# A minibinder against a Haloferacales pyridoxamine 5'-phosphate oxidase

The binder covered a patch of pyridoxamine 5'-phosphate oxidase from Haloferacales where short helices and loops lay beside β-strands, mixing acidic and basic side chains with hydrophobic ones. The 93-residue helical binder met this surface with helices 1, 2 and 4. All structures and outcomes here came from computation, not experiment, and real binding may differ.

Target sequence: MSDEESAVVLDRSAIDEVLGTGGVGVLALADDNEPYAIPISYGYDGDAGEVYLRLGFGEDSEKRRFLNSSDGVALVVSNESDEGWVSVVVRGPLTDVPEASIDGAVVDSIRAIDIPFFTVYDEDPRELAYDLYRLTPETITGRREKPSVGIE

Starting binder: SEYREGIKLILKQNLGLPDEYVEKMADAVEKAKKEKDKVKAADELIKQIEEFLKDIKKKDDGKSKELERQEKVLEHRLKKARERKEKYEKENQ

In silico complex, binder last:
Amino acid sequence: MSDEESAVVLDRSAIDEVLGTGGVGVLALADDNEPYAIPISYGYDGDAGEVYLRLGFGEDSEKRRFLNSSDGVALVVSNESDEGWVSVVVRGPLTDVPEASIDGAVVDSIRAIDIPFFTVYDEDPRELAYDLYRLTPETITGRREKPSVGIE
Amino acid sequence: SEYREGIKLILKQNLGLPDEYVEKMADAVEKAKKEKDKVKAADELIKQIEEFLKDIKKKDDGKSKELERQEKVLEHRLKKARERKEKYEKENQ
């Protein structure tokens, strides 16, 4: 038996609690075998099981290259709680969402998307064009692990 | 309505445009949402974006970084809207 026996696999209710209405995670993209990962704010519609993202693009952005080349993506959400570390991995296709296609039921999930992390690096968020995307999960896995037994 | 206020906030977050443009864009989005013909709905959005660009170009004397930014945002949205229209046209064939 391996390290995996020390972790509890989360059920759907616990996964929904970790994702909440929205938060921050890491979006993983790929071009063939070349990985690309970025921090990102997300919104979550727990009733439909859909995730929403807002991506800003520059003219020659590597993000655009990887977004166009990725058949499926992964969103990793992890945080520390009183009960230990939790992680959720959402995997599935990412599709463009026109504003005219947004139903009233998901408006709050999309509004939960926070300020994009990209603005803390190099670009003024007011200088970006932003597109809305939906990540439709093909798989969602979650785990809770005890806090690291570090050097006490 | 709560729906409209939510859409306006989403549009403001995505576009970063003055409130008057956000209001007009929200009108166009609501109209497009009710339209059953996806190509026609896309055309209504394209027309609204083209009107914004025309308005901004009348104001732009070449010295405003903010107006230049607004043009870039709208040009991107126009490109996306035209691509969506082409997709819908192919679906009708």

Each round tested a change to the binder against the reference, meaning the best design up to that point.

## Round 1: L15F

L15F was predicted to impair binding severely. L15, in helix 1, had no steady contact with the target, and the variant could not be placed with confidence. No lost contact explained this, though the ring may have crowded the binder's own packing.

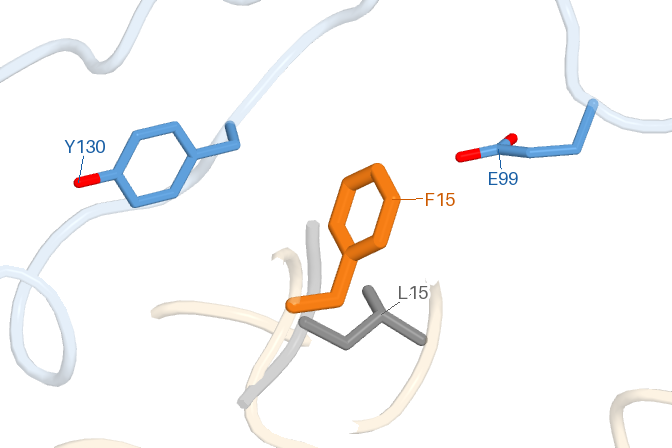
L15F laid onto the reference pose near target E99 and Y130, with the old side chain gray, the new one orange and target residues blue. The close-ups each come from a single predicted structure, whose polar contacts are dashed; the description keeps to bonds found in a majority of the models.

## Round 2: Y3F

The calculation strongly disfavored Y3F. In helix 1, Y3 had hydrogen-bonded to the backbone of target I102 and rested against D103, G104 and V107. Phenylalanine lacked the hydroxyl, but with no reliable pose for the variant, the result could not be pinned on that bond.

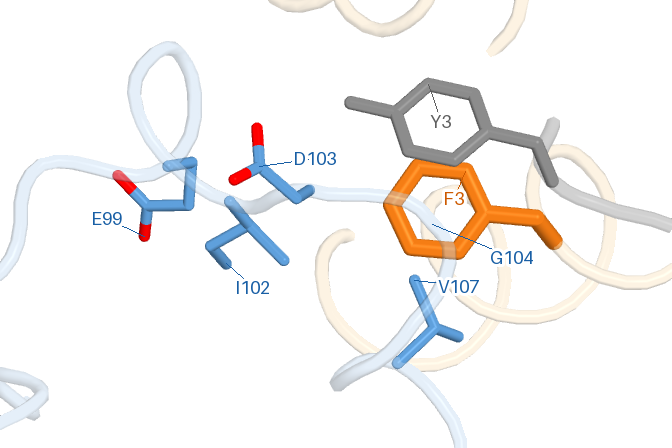
Y3F laid onto the reference pose, with target I102, D103, G104 and V107.

## Round 3: R77F

R77F was expected to hurt badly. From helix 4, R77 had formed salt bridges with target E99 and D131 and a hydrogen bond to the Y130 backbone. A phenyl ring could supply neither charge nor donors, which probably explained why no dependable pose emerged.

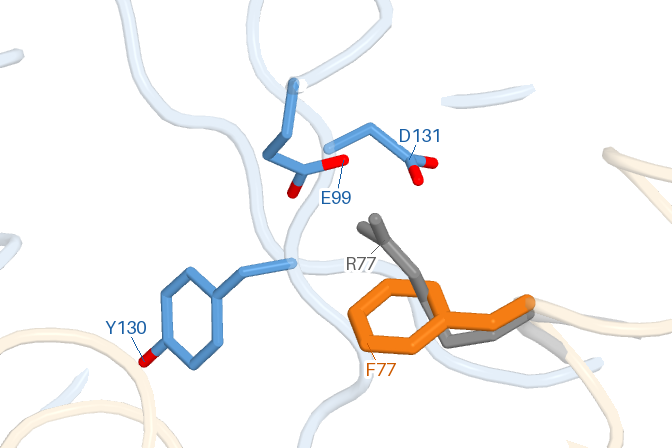
R77F laid onto the reference pose, with target E99, Y130 and D131.

## Round 4: Y88F

Y88F was predicted to impair binding sharply. Y88, in helix 4, had only grazed target P98, yet removing its hydroxyl left the binder's placement uncertain. So faint a contact did not account for the loss.

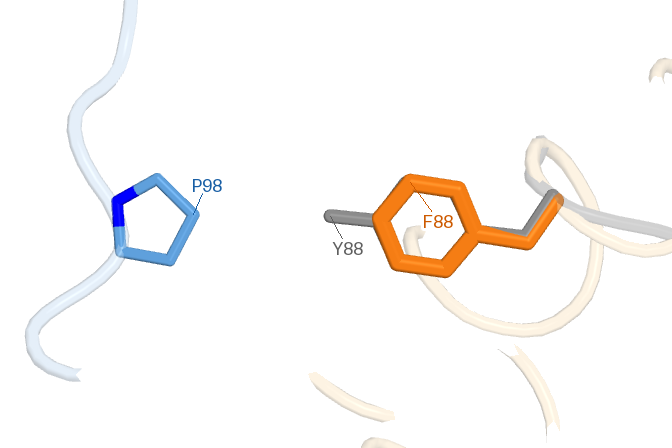
Y88F laid onto the reference pose beside target P98.

## Round 5: R77W

R77W was heavily disfavored by the calculation, and gave no trustworthy pose. Tryptophan offered a hydrogen-bond donor but no positive charge, so it presumably could not replace arginine between the target's acidic E99 and D131.

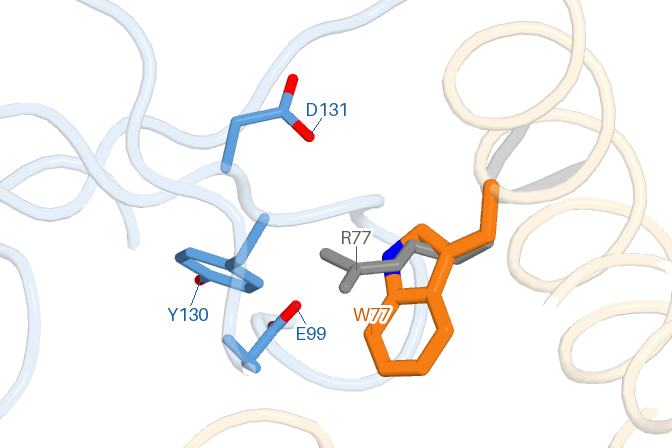
R77W laid onto the reference pose, with target E99, Y130 and D131.

## Round 6: K80W

K80W was expected to hurt. K80, in helix 4, had paired with target D96 and lain against D131, whereas the variant's position was unresolved. A bulky, neutral ring was probably a poor match for these acidic strand residues.

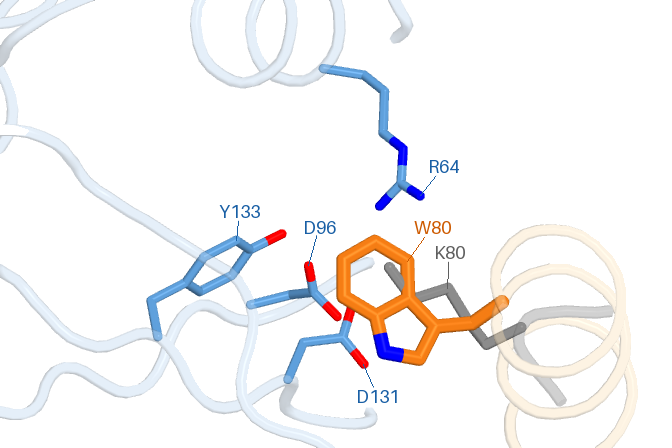
K80W with target R64, D96, D131 and Y133.

## Round 7: A32L

A32L left predicted binding about the same. A32, in helix 2, had brushed target A100, and the larger leucine found no steady partner. Binder N14 gained a backbone-to-backbone hydrogen bond with target Y130, without net benefit, and the change was not kept.

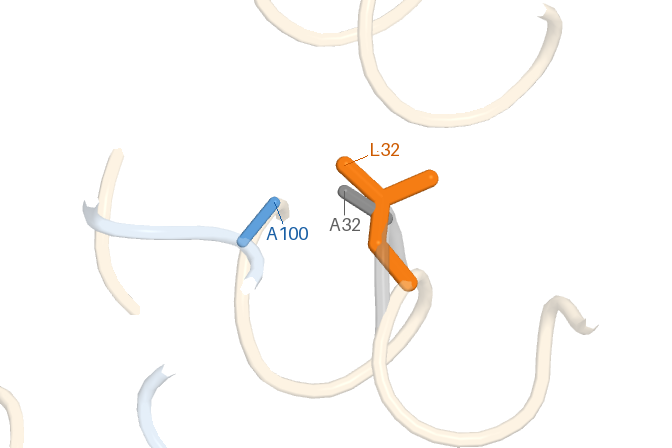
A32L beside target A100.

## Round 8: R77I

With R77I, binding was predicted to be greatly impaired. The variant had no well-defined pose, and the short, nonpolar isoleucine could not reproduce arginine's bonds to target E99, D131 and Y130. Aromatic and aliphatic replacements had fared alike, suggesting that the site needed arginine's charge and hydrogen bonding.

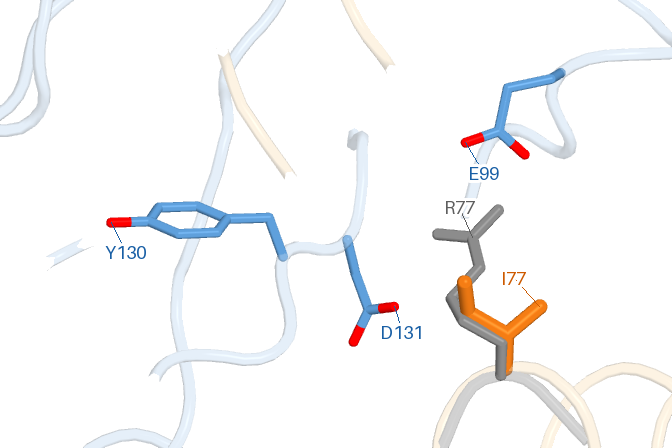
R77I laid onto the reference pose, with target E99, Y130 and D131.

## Round 9: V29F

V29F was expected to hurt a great deal. V29, in helix 2, had sat against E99 and A100 on a short target helix. The variant could not be positioned reliably, perhaps because the ring needed more room than this close contact allowed.

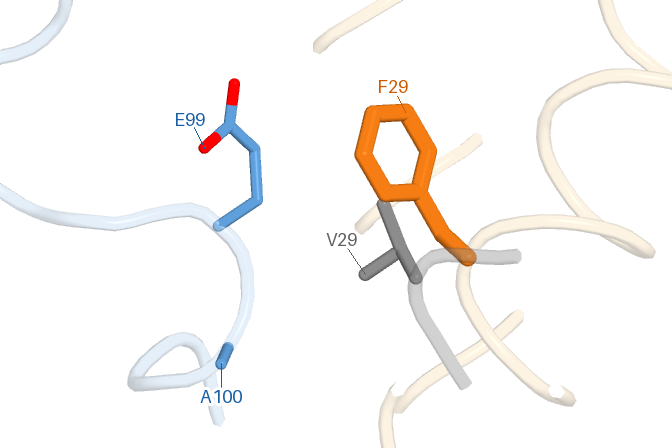
V29F with target E99 and A100.

## Round 10: I7T

The calculation disfavored I7T by a wide margin. I7, in helix 1, had made a hydrophobic contact with I102 in a target loop. The smaller, polar threonine gave no convincing pose, and may have weakened either that contact or the binder's own core.

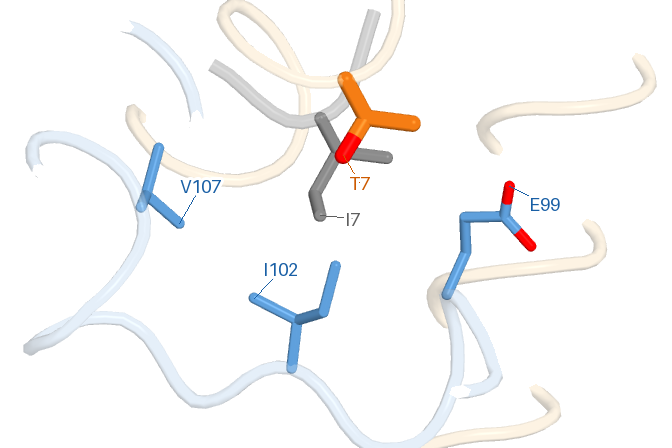
I7T laid onto the reference pose, with target E99, I102 and V107.

## Round 11: R69L

R69L was predicted to impair binding. R69, in helix 4, had hydrogen-bonded to the backbone of target R126 and leaned on R126 and E127. Leucine was shorter and lacked a side-chain donor, a possible reason why the placement became uncertain.

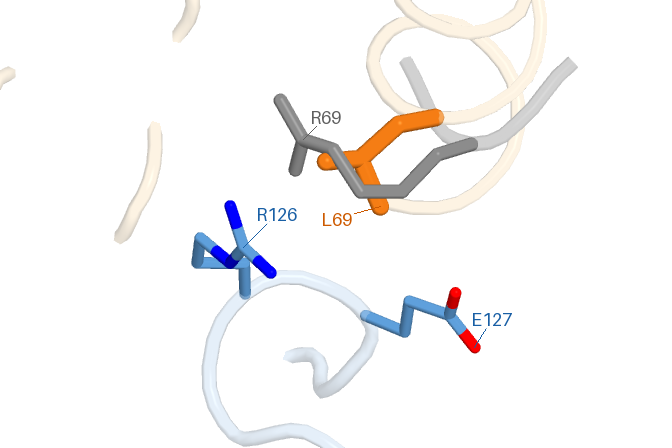
R69L with target R126 and E127.

## Round 12: Y3H

Y3H was expected neither to help nor to hurt, and was set aside. Histidine only skimmed target G104, giving up tyrosine's other contacts and its bond to the I102 backbone. Helix 1 also traded contacts: binder I7 left target I102, while L15 replaced L11 against target E99 and N14 reached target R54. These gains may have offset the losses, and the tyrosine's hydrogen bond appeared dispensable.

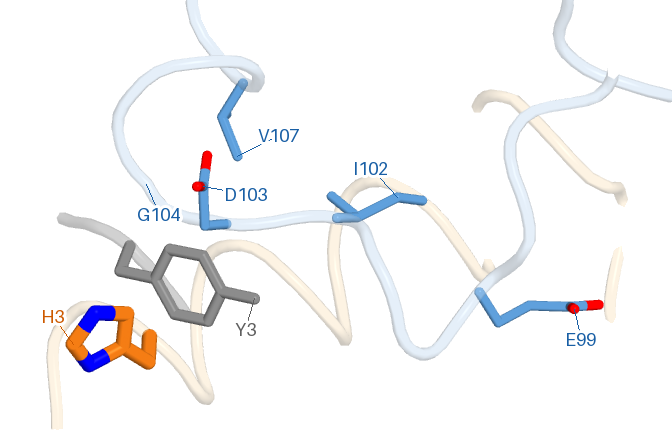
Y3H with target I102, D103, G104 and V107.

## Round 13: R84Y

R84Y was predicted to improve binding and became the reference. R84, in helix 4, had formed a salt bridge with target D96 and touched P98. Tyrosine gave up the bridge and lay across P98, A100 and S101, small residues that plausibly suited a flat ring.

The pose also shifted, so the gain may not have been purely local. Binder V29 met target I102, L45 in helix 3 met target E99, and the N14 backbone bonded to that of target Y130. Binder Y3 lost its hydrogen bond and I7 its packing with target I102, while L9 left target R111.

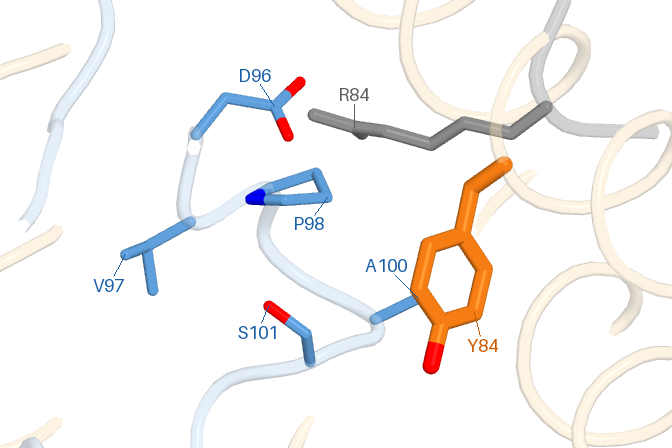
R84Y with target D96, P98, A100 and S101.

## Round 14: K33Q

The calculation favored K33Q, and it was carried forward with R84Y. K33, in helix 2, had originally paired with target D103, but in the shifted pose it made only glancing contact with I102 and G104. Glutamine hydrogen-bonded to the backbone of target A100 and I102 and settled against I102 and D103. Its amide, both donor and acceptor, probably suited this exposed backbone. Binder Y3 also regained its bond to target I102.

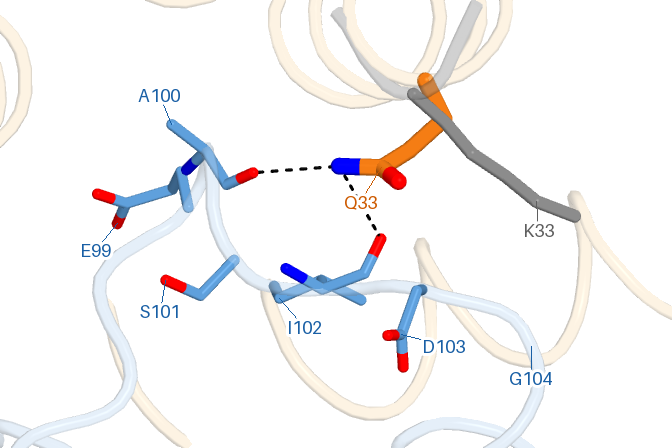
K33Q with target A100, I102, D103 and G104.

## Round 15: G6A

G6A was expected to hurt severely. G6, in helix 1, had been in faint contact with V107 and R111 on a target helix, and alanine pressed against both. Binder L11 reached target E99, but Y3 lost its I102 bond and D103 contact, and I10 left target V107. The added methyl may have wedged the helices apart: more contact at one position did not make a better interface.

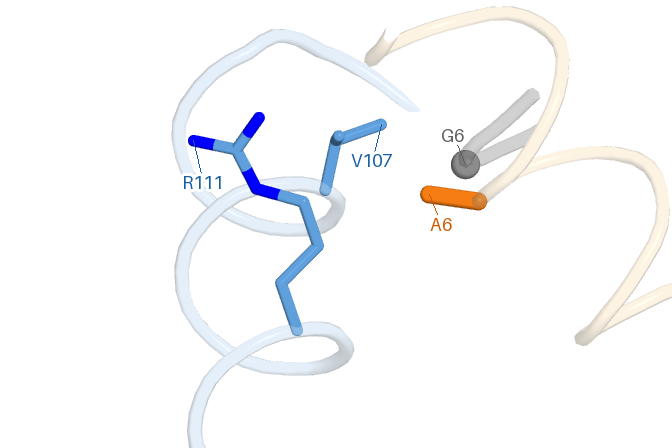
G6A with target V107 and R111.

## Round 16: V73Y

V73Y was disfavored by the calculation. In helix 4, valine and tyrosine both rested on target A129, so the larger ring added no partner. Binder I7 gained contact with target I102 and V107, and A32 with target A100, while Q33 lost its packing on target I102. These mixed effects did not clearly explain the outcome.

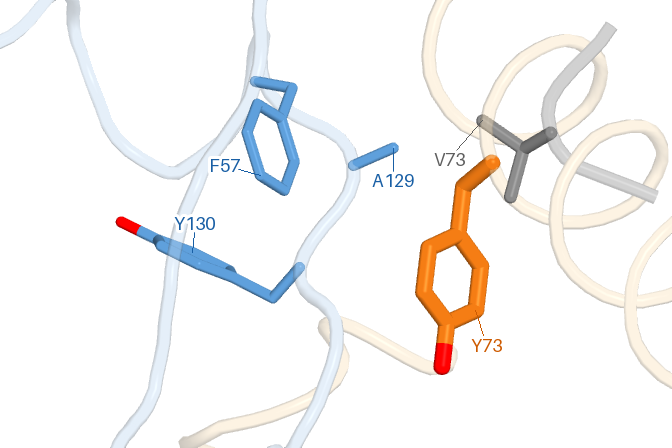
V73Y with target F57, A129 and Y130.

## Round 17: N14I

N14I was predicted to improve binding and joined R84Y and K33Q in the reference. N14, in helix 1, had lain against target Y130, with a hydrogen bond between their backbones. Isoleucine instead nestled against target R54, I110 and L132, a largely hydrophobic site that likely suited it better than an amide.

Binder Q13 gained a backbone hydrogen bond to target R54, and L15 met target E99 and D131. Binder I10, V73 and H76 lost contact with target V107, A129 and F57, respectively.

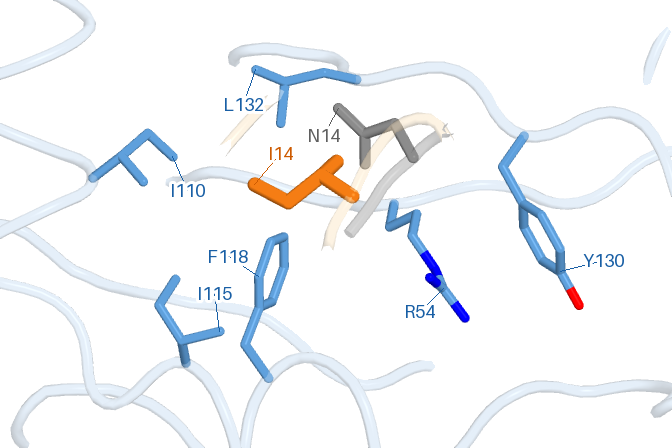
N14I with target R54, I110, Y130 and L132.

## Round 18: Y3F

On this reference, Y3F was expected to make little difference, and it was not kept. Phenylalanine stayed against target D103, G104 and V107 without the bond to I102. Binder L9 gained contact with target I110, and I14 a backbone hydrogen bond to target R54. The same change had been strongly disfavored in round 2, so its cost apparently depended on the rest of the interface.

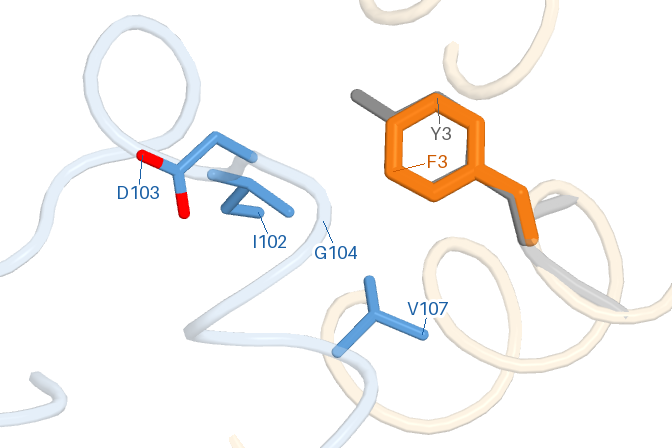
Y3F with target I102, D103, G104 and V107.

## The final design

The best design carried N14I, K33Q and R84Y. It had a confidently modelled interface and was predicted to bind far better than the starting binder.

Final binder: SEYREGIKLILKQILGLPDEYVEKMADAVEKAQKEKDKVKAADELIKQIEEFLKDIKKKDDGKSKELERQEKVLEHRLKKAREYKEKYEKENQ

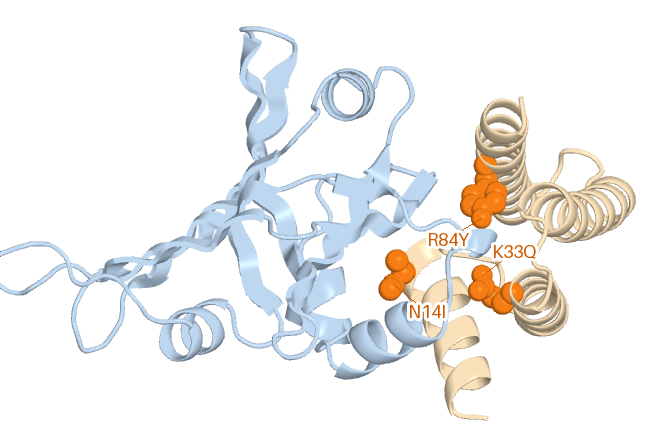
The final complex, with the target pale blue, the binder pale orange and the side chains that differed from the start as orange spheres.

## What the predictions favored against this target

The predictions favored positive charge facing the target's acidic D96, E99 and D131. Binder R77 and K80 supplied it, with H76 also hydrogen-bonding to D131. Every hydrophobic replacement tried at 77 or 80 was disfavored, as was leucine for R69. The salt bridge at binder position 84 was expendable, however, and tyrosine did better there, ending against target A100.

Elsewhere, the calculation preferred a branched hydrophobic side chain at binder position 14, against target R54, I110 and L132, and an amide at 33 for the target backbone around A100 and I102. A ring at binder position 3 covered target D103, G104 and V107, although the need for its hydroxyl varied with context.

The changes to avoid included added bulk at binder G6, V29 and V73, and threonine at I7. L15F and Y88F were also strongly disfavored on the starting design, so having little target contact did not make a position safe to change. One like-charge pair, binder K79 near target R64, remained untested.